Target, a DUF1488 domain-containing protein from Variovorax (possibly a single domain of it): MTCEAIHCFDTATVRFAIYPDGFDGPRIIAEISEDALRDLFGARGGGNSLVDACKLHFSLIEARAVERYRTAPSRPVVLAITDFGVPSVQAVEALCA

Starting design, a 77-residue minibinder: PSEEEKEYLENLLSYLENGKDWMVKDTAQSIYNGYGKRSGSKRTREKYEKLFETAEEYLREGDKEPLRREIKEIIRQ

This is the structural model for those sequences.
């Protein structure tokens, strides 16, 4: 568990580090919204609960952040609920087929 | 400080001791933003503003001791 994550009050996010090219490459700072952590990842309450949820689910959150980074490397990576493929009718039907 | 404040301060101390400099800067800023900037107490605002300034000095100069001492003093209050 080497997740580097902190809660940021002003942006209402948890900031975390990703290393898309390995630890010898650049450190990229990404964020995930408090709302995503609460609604999708079970966070309850204040900043330490938000960080804990990020750490508990870090493999998924990191993978999504890396995808966003690689799509647009010059843009900040700020994950919201919509960045996790919130189930649509089509997506739910595909899983159930 | 409240239990929640102490948790953030202990995190800050851990990041300092492990050389996690981006986390030191951003945690000190977050503590100021969450507990200092919004406080009705001038003493509390100045306390956490000073903590952030000391964190910035650490990042420029590399000496952990002033920041370590200040974090521990606040935790003991």
């Amino acid at each position: 568990m080497t997740c580097e994550a902190i809660h940021c009050f002003d942006t209402a996010t948890v900031r975390f580090a990703i290393y898309p090219d390995g630890f010898d490459g650049p450190r990229i700072i990404a964020e995930i919204s408090e709302d995503a952590l609460r609604d999708l990842f079970g966070a309850r309450g204040g900043g330490n609960s938000l960080v804990d949820a990020c750490k508990l689910h870090f493999s998924l959150i990191e993978a999504r952040a890396v995808e966003r980074y690689r799509t647009a490397p010059s843009r900040p990576v700020v994950l919201a609920i919509t960045d996790f493929g919130v189930p649509s009718v089509q997506a739910v039907e595909a899983l159930c087929a | 400080p409240s239990e929640e404040e102490k948790e953030y301060l202990e995190n800050l101390l851990s990041y300092l001791e492990n050389g996690k400099d981006w986390m030191v800067k951003d945690t000190a800023q977050s503590i100021y933003n969450g507990y200092g900037k919004r406080s009705g107490s001038k003493r509390t605002r100045e306390k956490y503003e000073k903590l952030f300034e000391t964190a910035e000095e650490y990042l420029r100069e590399g000496d952990k001791e002033p920041l370590r001492r200040e974090i521990k003093e606040i935790i003991r209050q």

The site centred on the target's strand from Glu4 to Cys8 and the following loop residues Phe9 and Asp10. It extended to Arg15, Phe16, Ala17, Arg27 and Ile29, and to a patch from Gly46 to Asn48. The binder faced it with helices 1 and 2 and their adjoining loops.

All structures and outcomes here are predictions from a structural model, plausible but unverified by experiment. Each round was compared with the parent, the best design up to that point. Residues are the binder's unless assigned to the target.

## Round 1

The predicted affinity conferred by Glu4Lys + Lys20Arg + Ser30Ala + Arg38Glu trailed that of the parent by a wide margin. No reliable binding mode emerged.

In the parent, Ser30 in helix 2 hydrogen-bonded to the backbone of target His7 and Phe9, which alanine's side chain cannot do. Loop residue Lys20 formed a salt bridge with target Glu4, while Glu4 in helix 1 and loop residue Arg38, both reversed in charge, only grazed the target. The individual effects could not be separated.

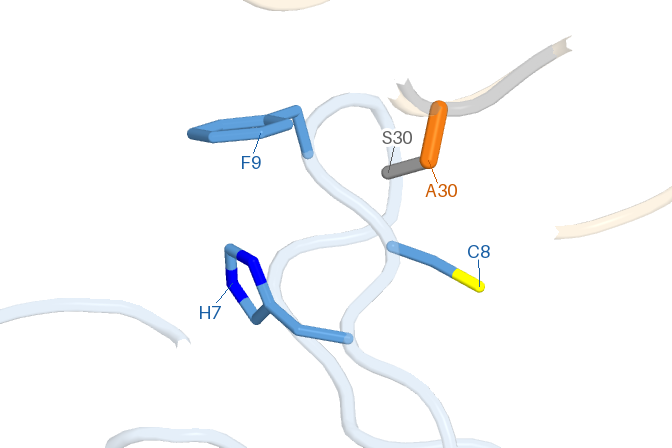
Ser30Ala laid onto the parent's pose near target His7, Cys8 and Phe9, with the old side chain gray, the new one orange and target residues blue. Only one of the repeated predictions is pictured each time, with dashes for its possible hydrogen bonds; the text counts only contacts that most of the models share.

## Round 2

Trp22Tyr was, in the model, a large setback. The variant could not be placed on the target with confidence.

Trp22 in helix 2 had hydrogen-bonded to target Glu4 and lain against target Glu4, Ile6, Arg15, Phe16, Ala17, Arg27 and Ile29. Tyrosine is also aromatic and can donate a hydrogen bond, but its smaller ring probably cannot cover this surface as the indole does.

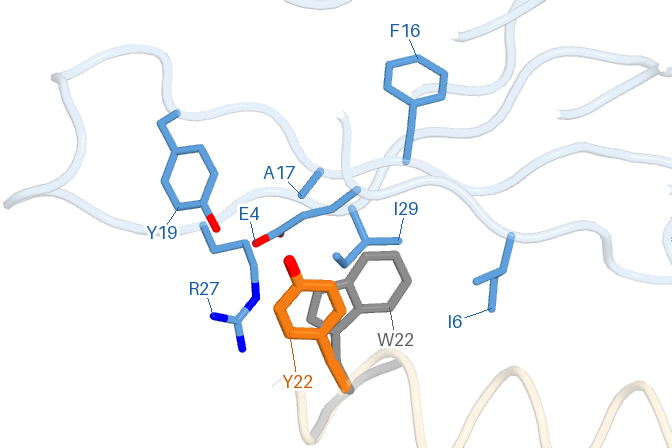
Trp22Tyr laid onto the parent's pose among target Glu4, Ile6, Phe16, Ala17, Arg27 and Ile29.

## Round 3

Against the target, the Tyr8Lys + Ser30Thr + Asn33Arg + Tyr35Phe form was predicted to perform far worse than the parent. Its placement was uncertain.

Tyr8 in helix 1 had hydrogen-bonded to target His7 and, like Tyr35 in helix 2, rested against target Phe9. Asn33, also in helix 2, had touched target Asp10. Losing the ring at position 8 or crowding the backbone hydrogen bonds of position 30 with a methyl group could have been costly, but neither was tested alone.

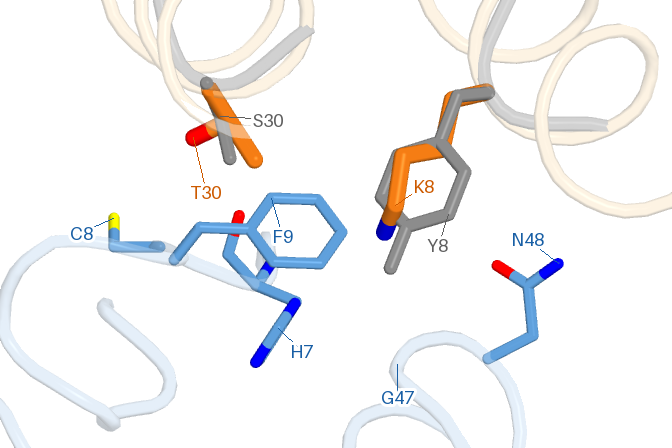
Tyr8Lys and Ser30Thr laid onto the parent's pose near target His7, Phe9 and Asn48.

## Round 4

Gln29Glu left the binder's modelled hold on the target about as it was, and the parent was kept. Neither side chain at this helix 2 position made steady contact with the target, which may explain why the added charge was tolerated.

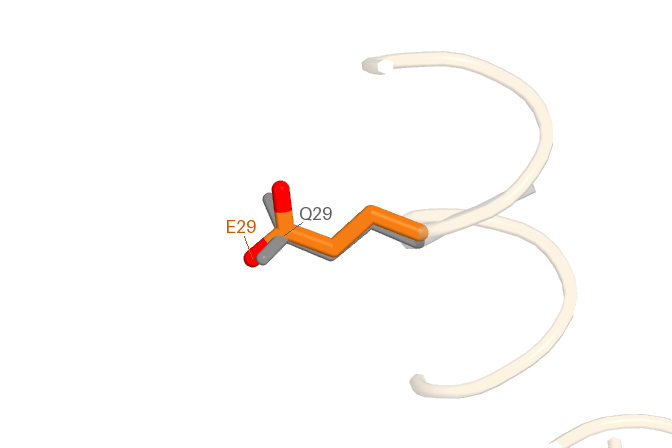
Gln29Glu, with no target residue close enough to be drawn.

## Round 5

With Glu7Asp + Gln29Glu, the complex was expected to stay much as before, and the parent was again kept. Glu7 in helix 1 had both hydrogen-bonded to and packed against target Asn48. The shorter aspartate kept only the hydrogen bond, suggesting that the packing contributed little. Glu29 remained out of contact.

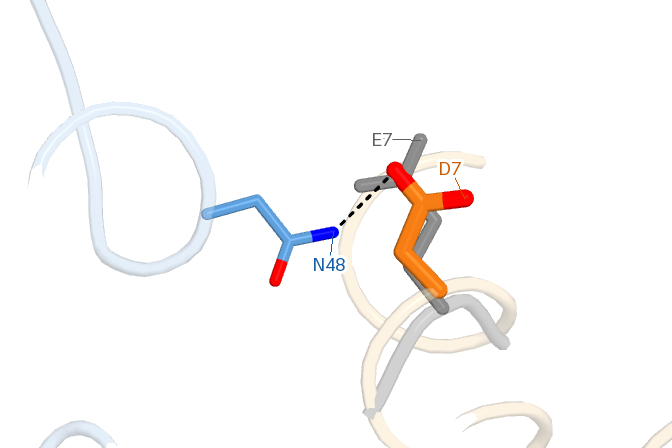
Glu7Asp beside target Asn48.

## Round 6

With Glu7Asp + Glu10Arg + Ser14Glu + Gln29Glu in place, predicted binding was stronger than for the parent. This design became the new parent.

Position 7 lost its contact with target Asn48, and none of the substituted residues touched the target steadily, so their contacts did not explain the gain. Because Glu7Asp + Gln29Glu had been neutral, the additions in helix 1 were probably involved. Arg10 and Glu14 lie about one turn apart, where opposite charges can stabilize a helix, although such pairing remained a conjecture.

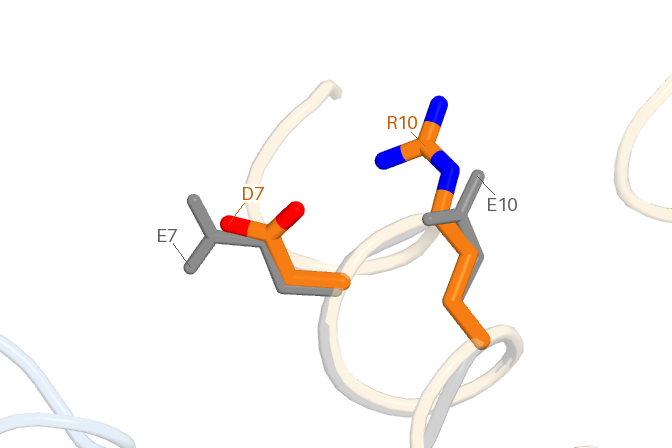
Glu7Asp and Glu10Arg, with the old binder laid onto the new pose and no target residue close enough to be drawn.

## Round 7

The computed affinity conferred by Lys20His fell far below that of the parent. The model found no dependable pose. In this parent, Lys20 lay against target Glu4 from the loop between helices 1 and 2. Histidine is shorter and mostly uncharged, and so is probably a poorer partner for that carboxylate.

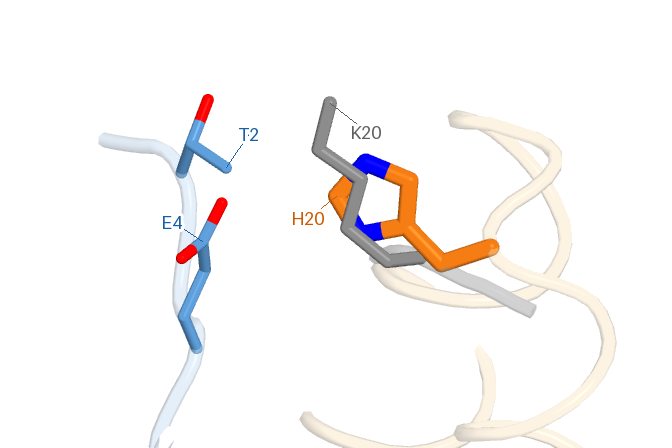
Lys20His near target Thr2 and Glu4.

## Round 8

Arg45Phe amounted to a large predicted setback. No credible complex was obtained, although Arg45 in helix 3 had made no steady contact with the target. Interface contacts therefore offered no explanation; replacing a charged residue with a hydrophobic ring may have disturbed the binder's own structure.

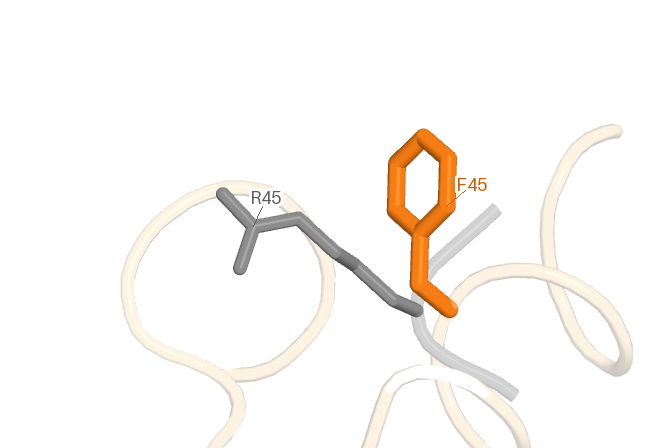
Arg45Phe laid onto the parent's pose, with no target residue close enough to be drawn.

## Round 9

The Tyr8Trp + Asn11Ser + Trp22Tyr + Ser30Glu form performed far worse than the parent in the model. Its binding mode was unresolved.

In this parent, Tyr8 engaged target His7 and Phe9, and Asn11 in helix 1 hydrogen-bonded to target Asn48. Ser30 touched target Cys8 and hydrogen-bonded to target Asp10 and the backbone of target Phe9, a setting likely to disfavor a larger, acidic residue. Trp22Tyr had been very damaging alone and may have sufficed here, leaving the other effects unknown.

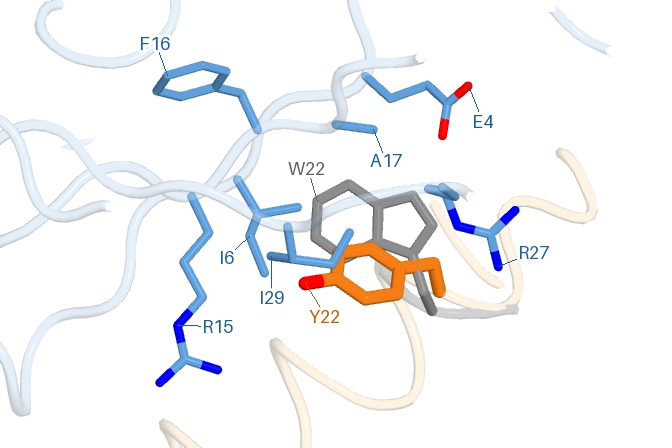
Trp22Tyr laid onto the parent's pose among target Glu4, Ile6, Arg15, Phe16, Arg27 and Ile29.

## Round 10

Met23Asp + Asp26His left the predicted hold on the target much looser than the parent's. The variant had no well-defined pose.

Both positions lie in helix 2, where Met23 had packed against target Ile6 and Asp26 had formed a salt bridge with target Arg15. The pair put a charge in place of a hydrophobic contact and removed the arginine's acidic partner. Either could have accounted for the loss.

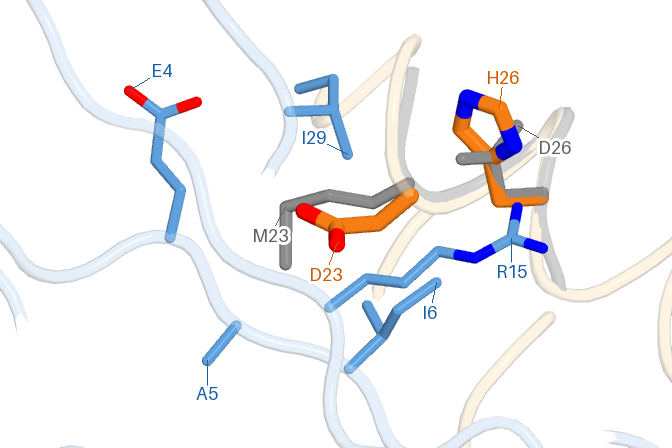
Met23Asp and Asp26His laid onto the parent's pose near target Glu4, Ile6 and Arg15.

## Round 11

Owing to Tyr8Trp + Trp22Asn, the modelled complex weakened sharply. No trustworthy arrangement was found.

Asparagine can donate a hydrogen bond but offers little of the surface that Trp22 spread over target Ile6, Phe16, Ile29 and their neighbors. That was the likelier cause, given round 2, although tryptophan at position 8 also removed the hydroxyl available to target His7.

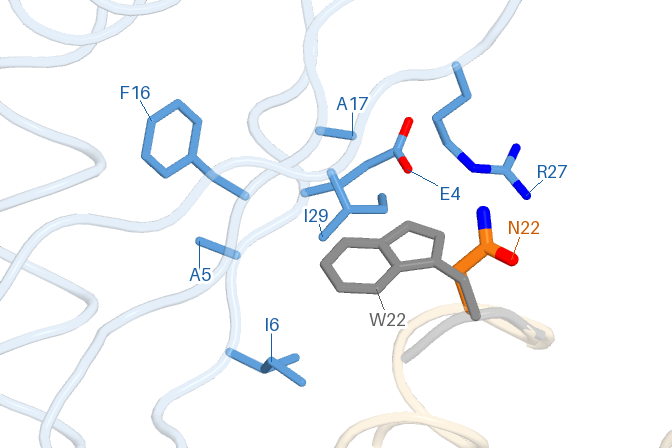
Trp22Asn laid onto the parent's pose among target Glu4, Ile6, Phe16, Arg27 and Ile29.

## Round 12

With Thr27Ile in place, binding was computed to be far weaker than for the parent. Thr27 in helix 2 had only brushed target Ile6, whereas isoleucine packed against it. This apparently favorable change did not explain the outcome, and it showed that an added hydrophobic contact need not improve a design.

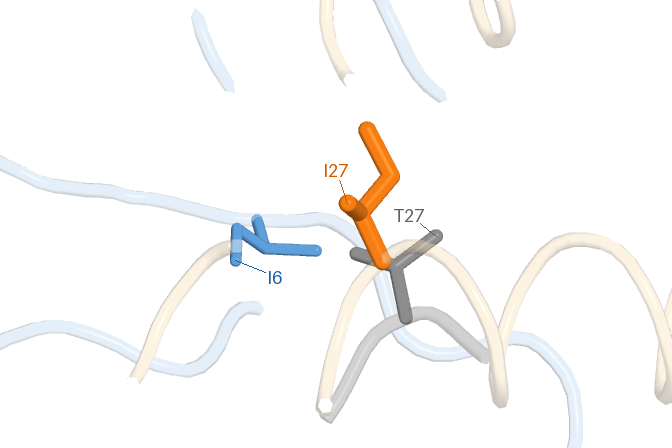
Thr27Ile beside target Ile6.

## Round 13

The predicted affinity conferred by Asn18Leu + Arg38His exceeded that of the parent. Both substitutions were carried forward.

Position 18 in helix 1 made no steady target contact before or after. In its loop, Arg38 had hydrogen-bonded to the backbone of target Asp10, and histidine gave up that bond. The bond was apparently dispensable, but the contacts did not account for the gain, and neither substitution could be credited alone.

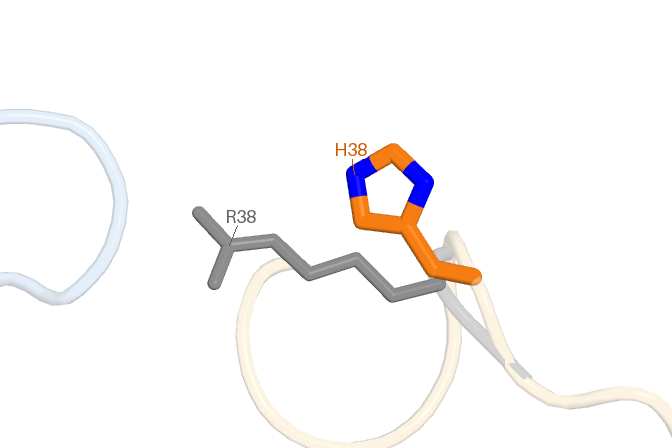
Arg38His, with the old binder laid onto the new pose and no target residue close enough to be drawn.

## Round 14

Tyr15Val registered as a large setback in the prediction. Tyr15 in helix 1 had packed against target Ile6, whereas valine made no steady contact. Asp26 also lost its packing against target Ile6, and Ser30 its hydrogen bond to the backbone of target Phe9. The large ring therefore seemed to help seat helix 2 as well as supplying a contact of its own.

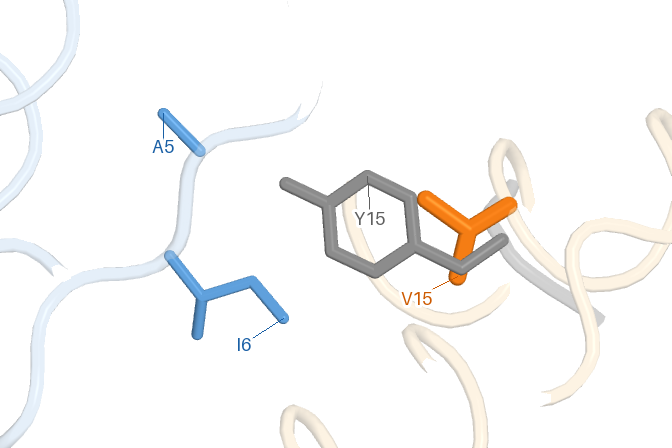
Tyr15Val near target Ala5 and Ile6.

## Round 15

Against the target, the Trp22Met form was expected to perform far worse than the parent. It could not be positioned reliably.

Methionine is hydrophobic but lacks both the broad, flat ring and a hydrogen-bond donor for target Glu4. Together with the tyrosine and asparagine variants, this suggested that the site favors the indole's particular combination of size, shape and polarity.

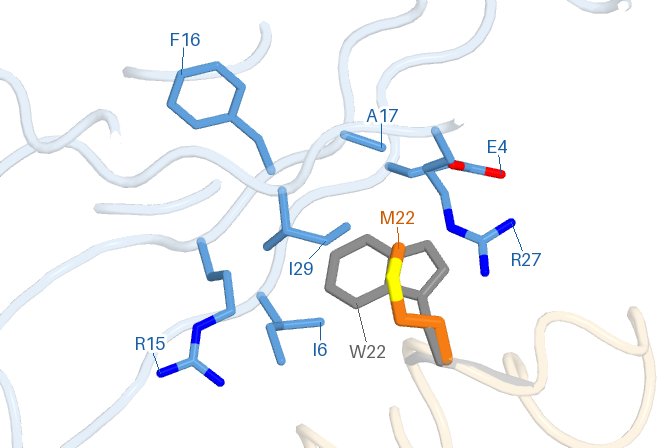
Trp22Met laid onto the parent's pose among target Glu4, Ile6, Arg15, Phe16, Arg27 and Ile29.

## Round 16

Ser30Ala left the binder's computed hold on the target much looser than the parent's. Serine had hydrogen-bonded to the backbone of target His7 and Phe9, while alanine made only glancing contact with them. Because only a hydroxyl was removed, those bonds appeared important. This substitution could also have accounted for the result of round 1.

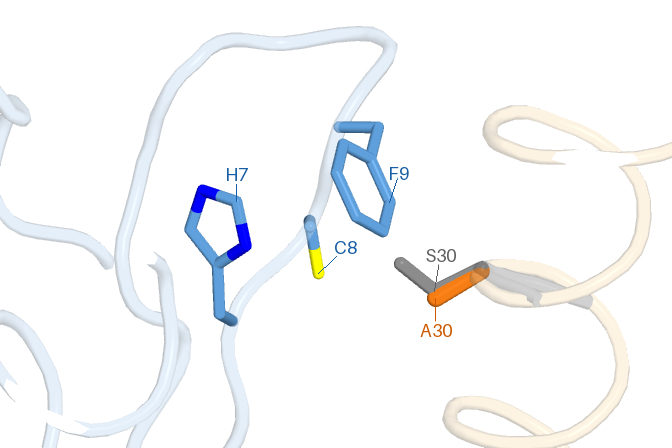
Ser30Ala beside target His7, Cys8 and Phe9.

## Round 17

Owing to Lys20Leu, the predicted complex weakened greatly. No convincing pose remained. Lys20 had formed a salt bridge with target Glu4, which leucine cannot do. As with histidine, the result suggested a need for a long, positively charged side chain. Arginine had been tried only alongside Ser30Ala and other changes, so its suitability stayed open.

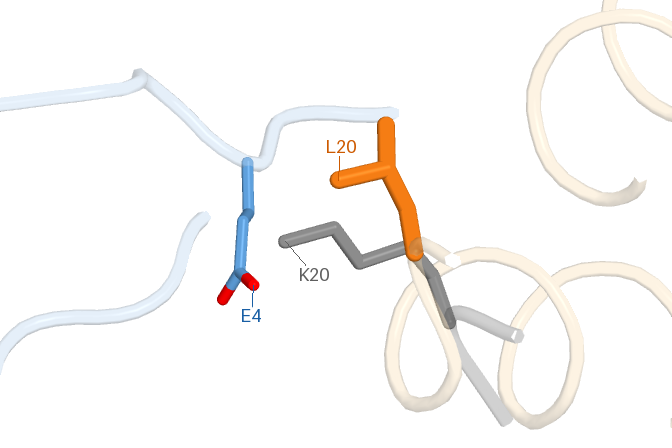
Lys20Leu laid onto the parent's pose beside target Glu4.

## Round 18

With Leu59Val in place, modelled binding was stronger than for the parent. The substitution was carried forward.

Neither residue at this helix 3 position made steady contact with the target, but Tyr8 gained packing against target His7. The smaller side chain may have adjusted how the binder's helices sat together, an indirect effect that the contacts could not confirm.

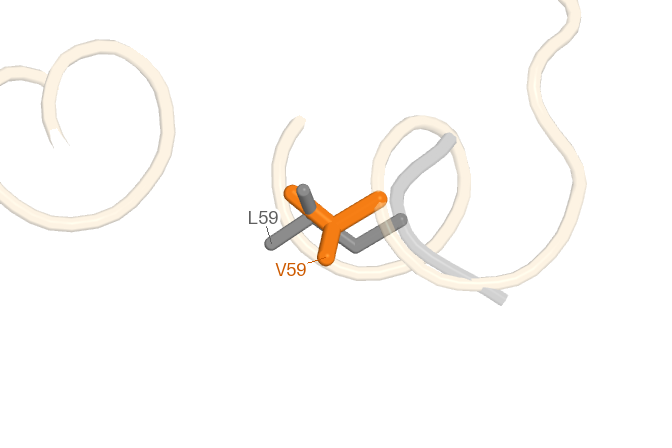
Leu59Val, with no target residue close enough to be drawn.

## Round 19

The expected affinity conferred by Asn11Leu trailed far behind that of the parent. The model gave no reliable complex. Asn11 in helix 1 had hydrogen-bonded to target Asn48. Leucine is similar in size but has no polar group in its side chain, so loss of that bond was the probable cause.

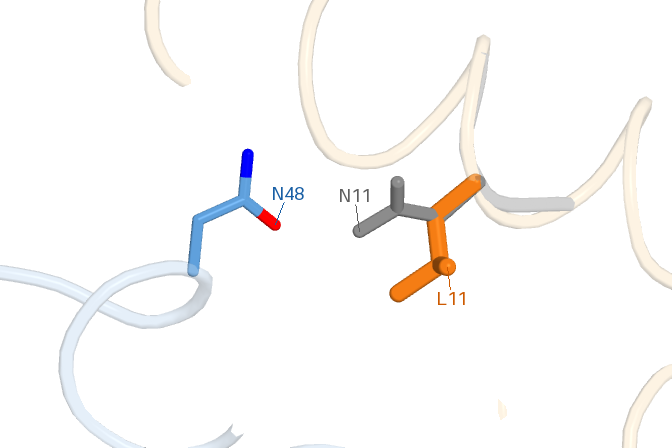
Asn11Leu laid onto the parent's pose beside target Asn48.

## Final design and target preferences

The best design came from round 18 and carried Glu7Asp + Glu10Arg + Ser14Glu + Asn18Leu + Gln29Glu + Arg38His + Leu59Val. It was predicted to bind far better than the starting design, with a confidently modelled interface.

Final sequence: PSEEEKDYLRNLLEYLELGKDWMVKDTAESIYNGYGKHSGSKRTREKYEKLFETAEEYVREGDKEPLRREIKEIIRQ

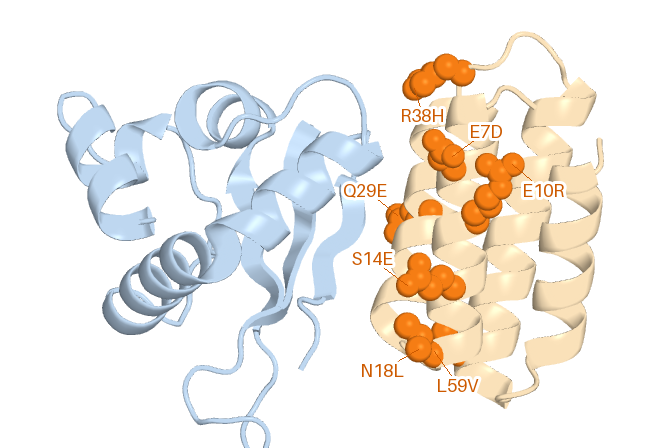
The whole final complex, with the target pale blue, the binder pale orange and side chains that differ from the start shown as orange spheres.

The predictions favored tryptophan at position 22, covering the target surface around Ile6, Phe16 and Ile29 and hydrogen-bonding to target Glu4. They also favored a large ring at 15, where tyrosine met target Ile6 and the backbone of target Ala5. The preferred polar residues were lysine at 20 for target Glu4, serine at 30 for the backbone of target His7 and Phe9, and asparagine at 11 for target Asn48.

Tyr8 against target His7 and Phe9, Met23 against target Ile6, Asp26 paired with target Arg15, Asn33 against target Asp10 and Tyr35 against target Phe9 completed the interface. These were changed only in combinations, so the case for keeping each was weaker.

The predictions argued against shrinking the rings at 15 and 22, removing the polar groups at 11, 20 and 30, and introducing isoleucine at 27 or phenylalanine at 45. Every retained substitution ended up without steady target contact, so the model favored preserving the central interface and seeking gains around it.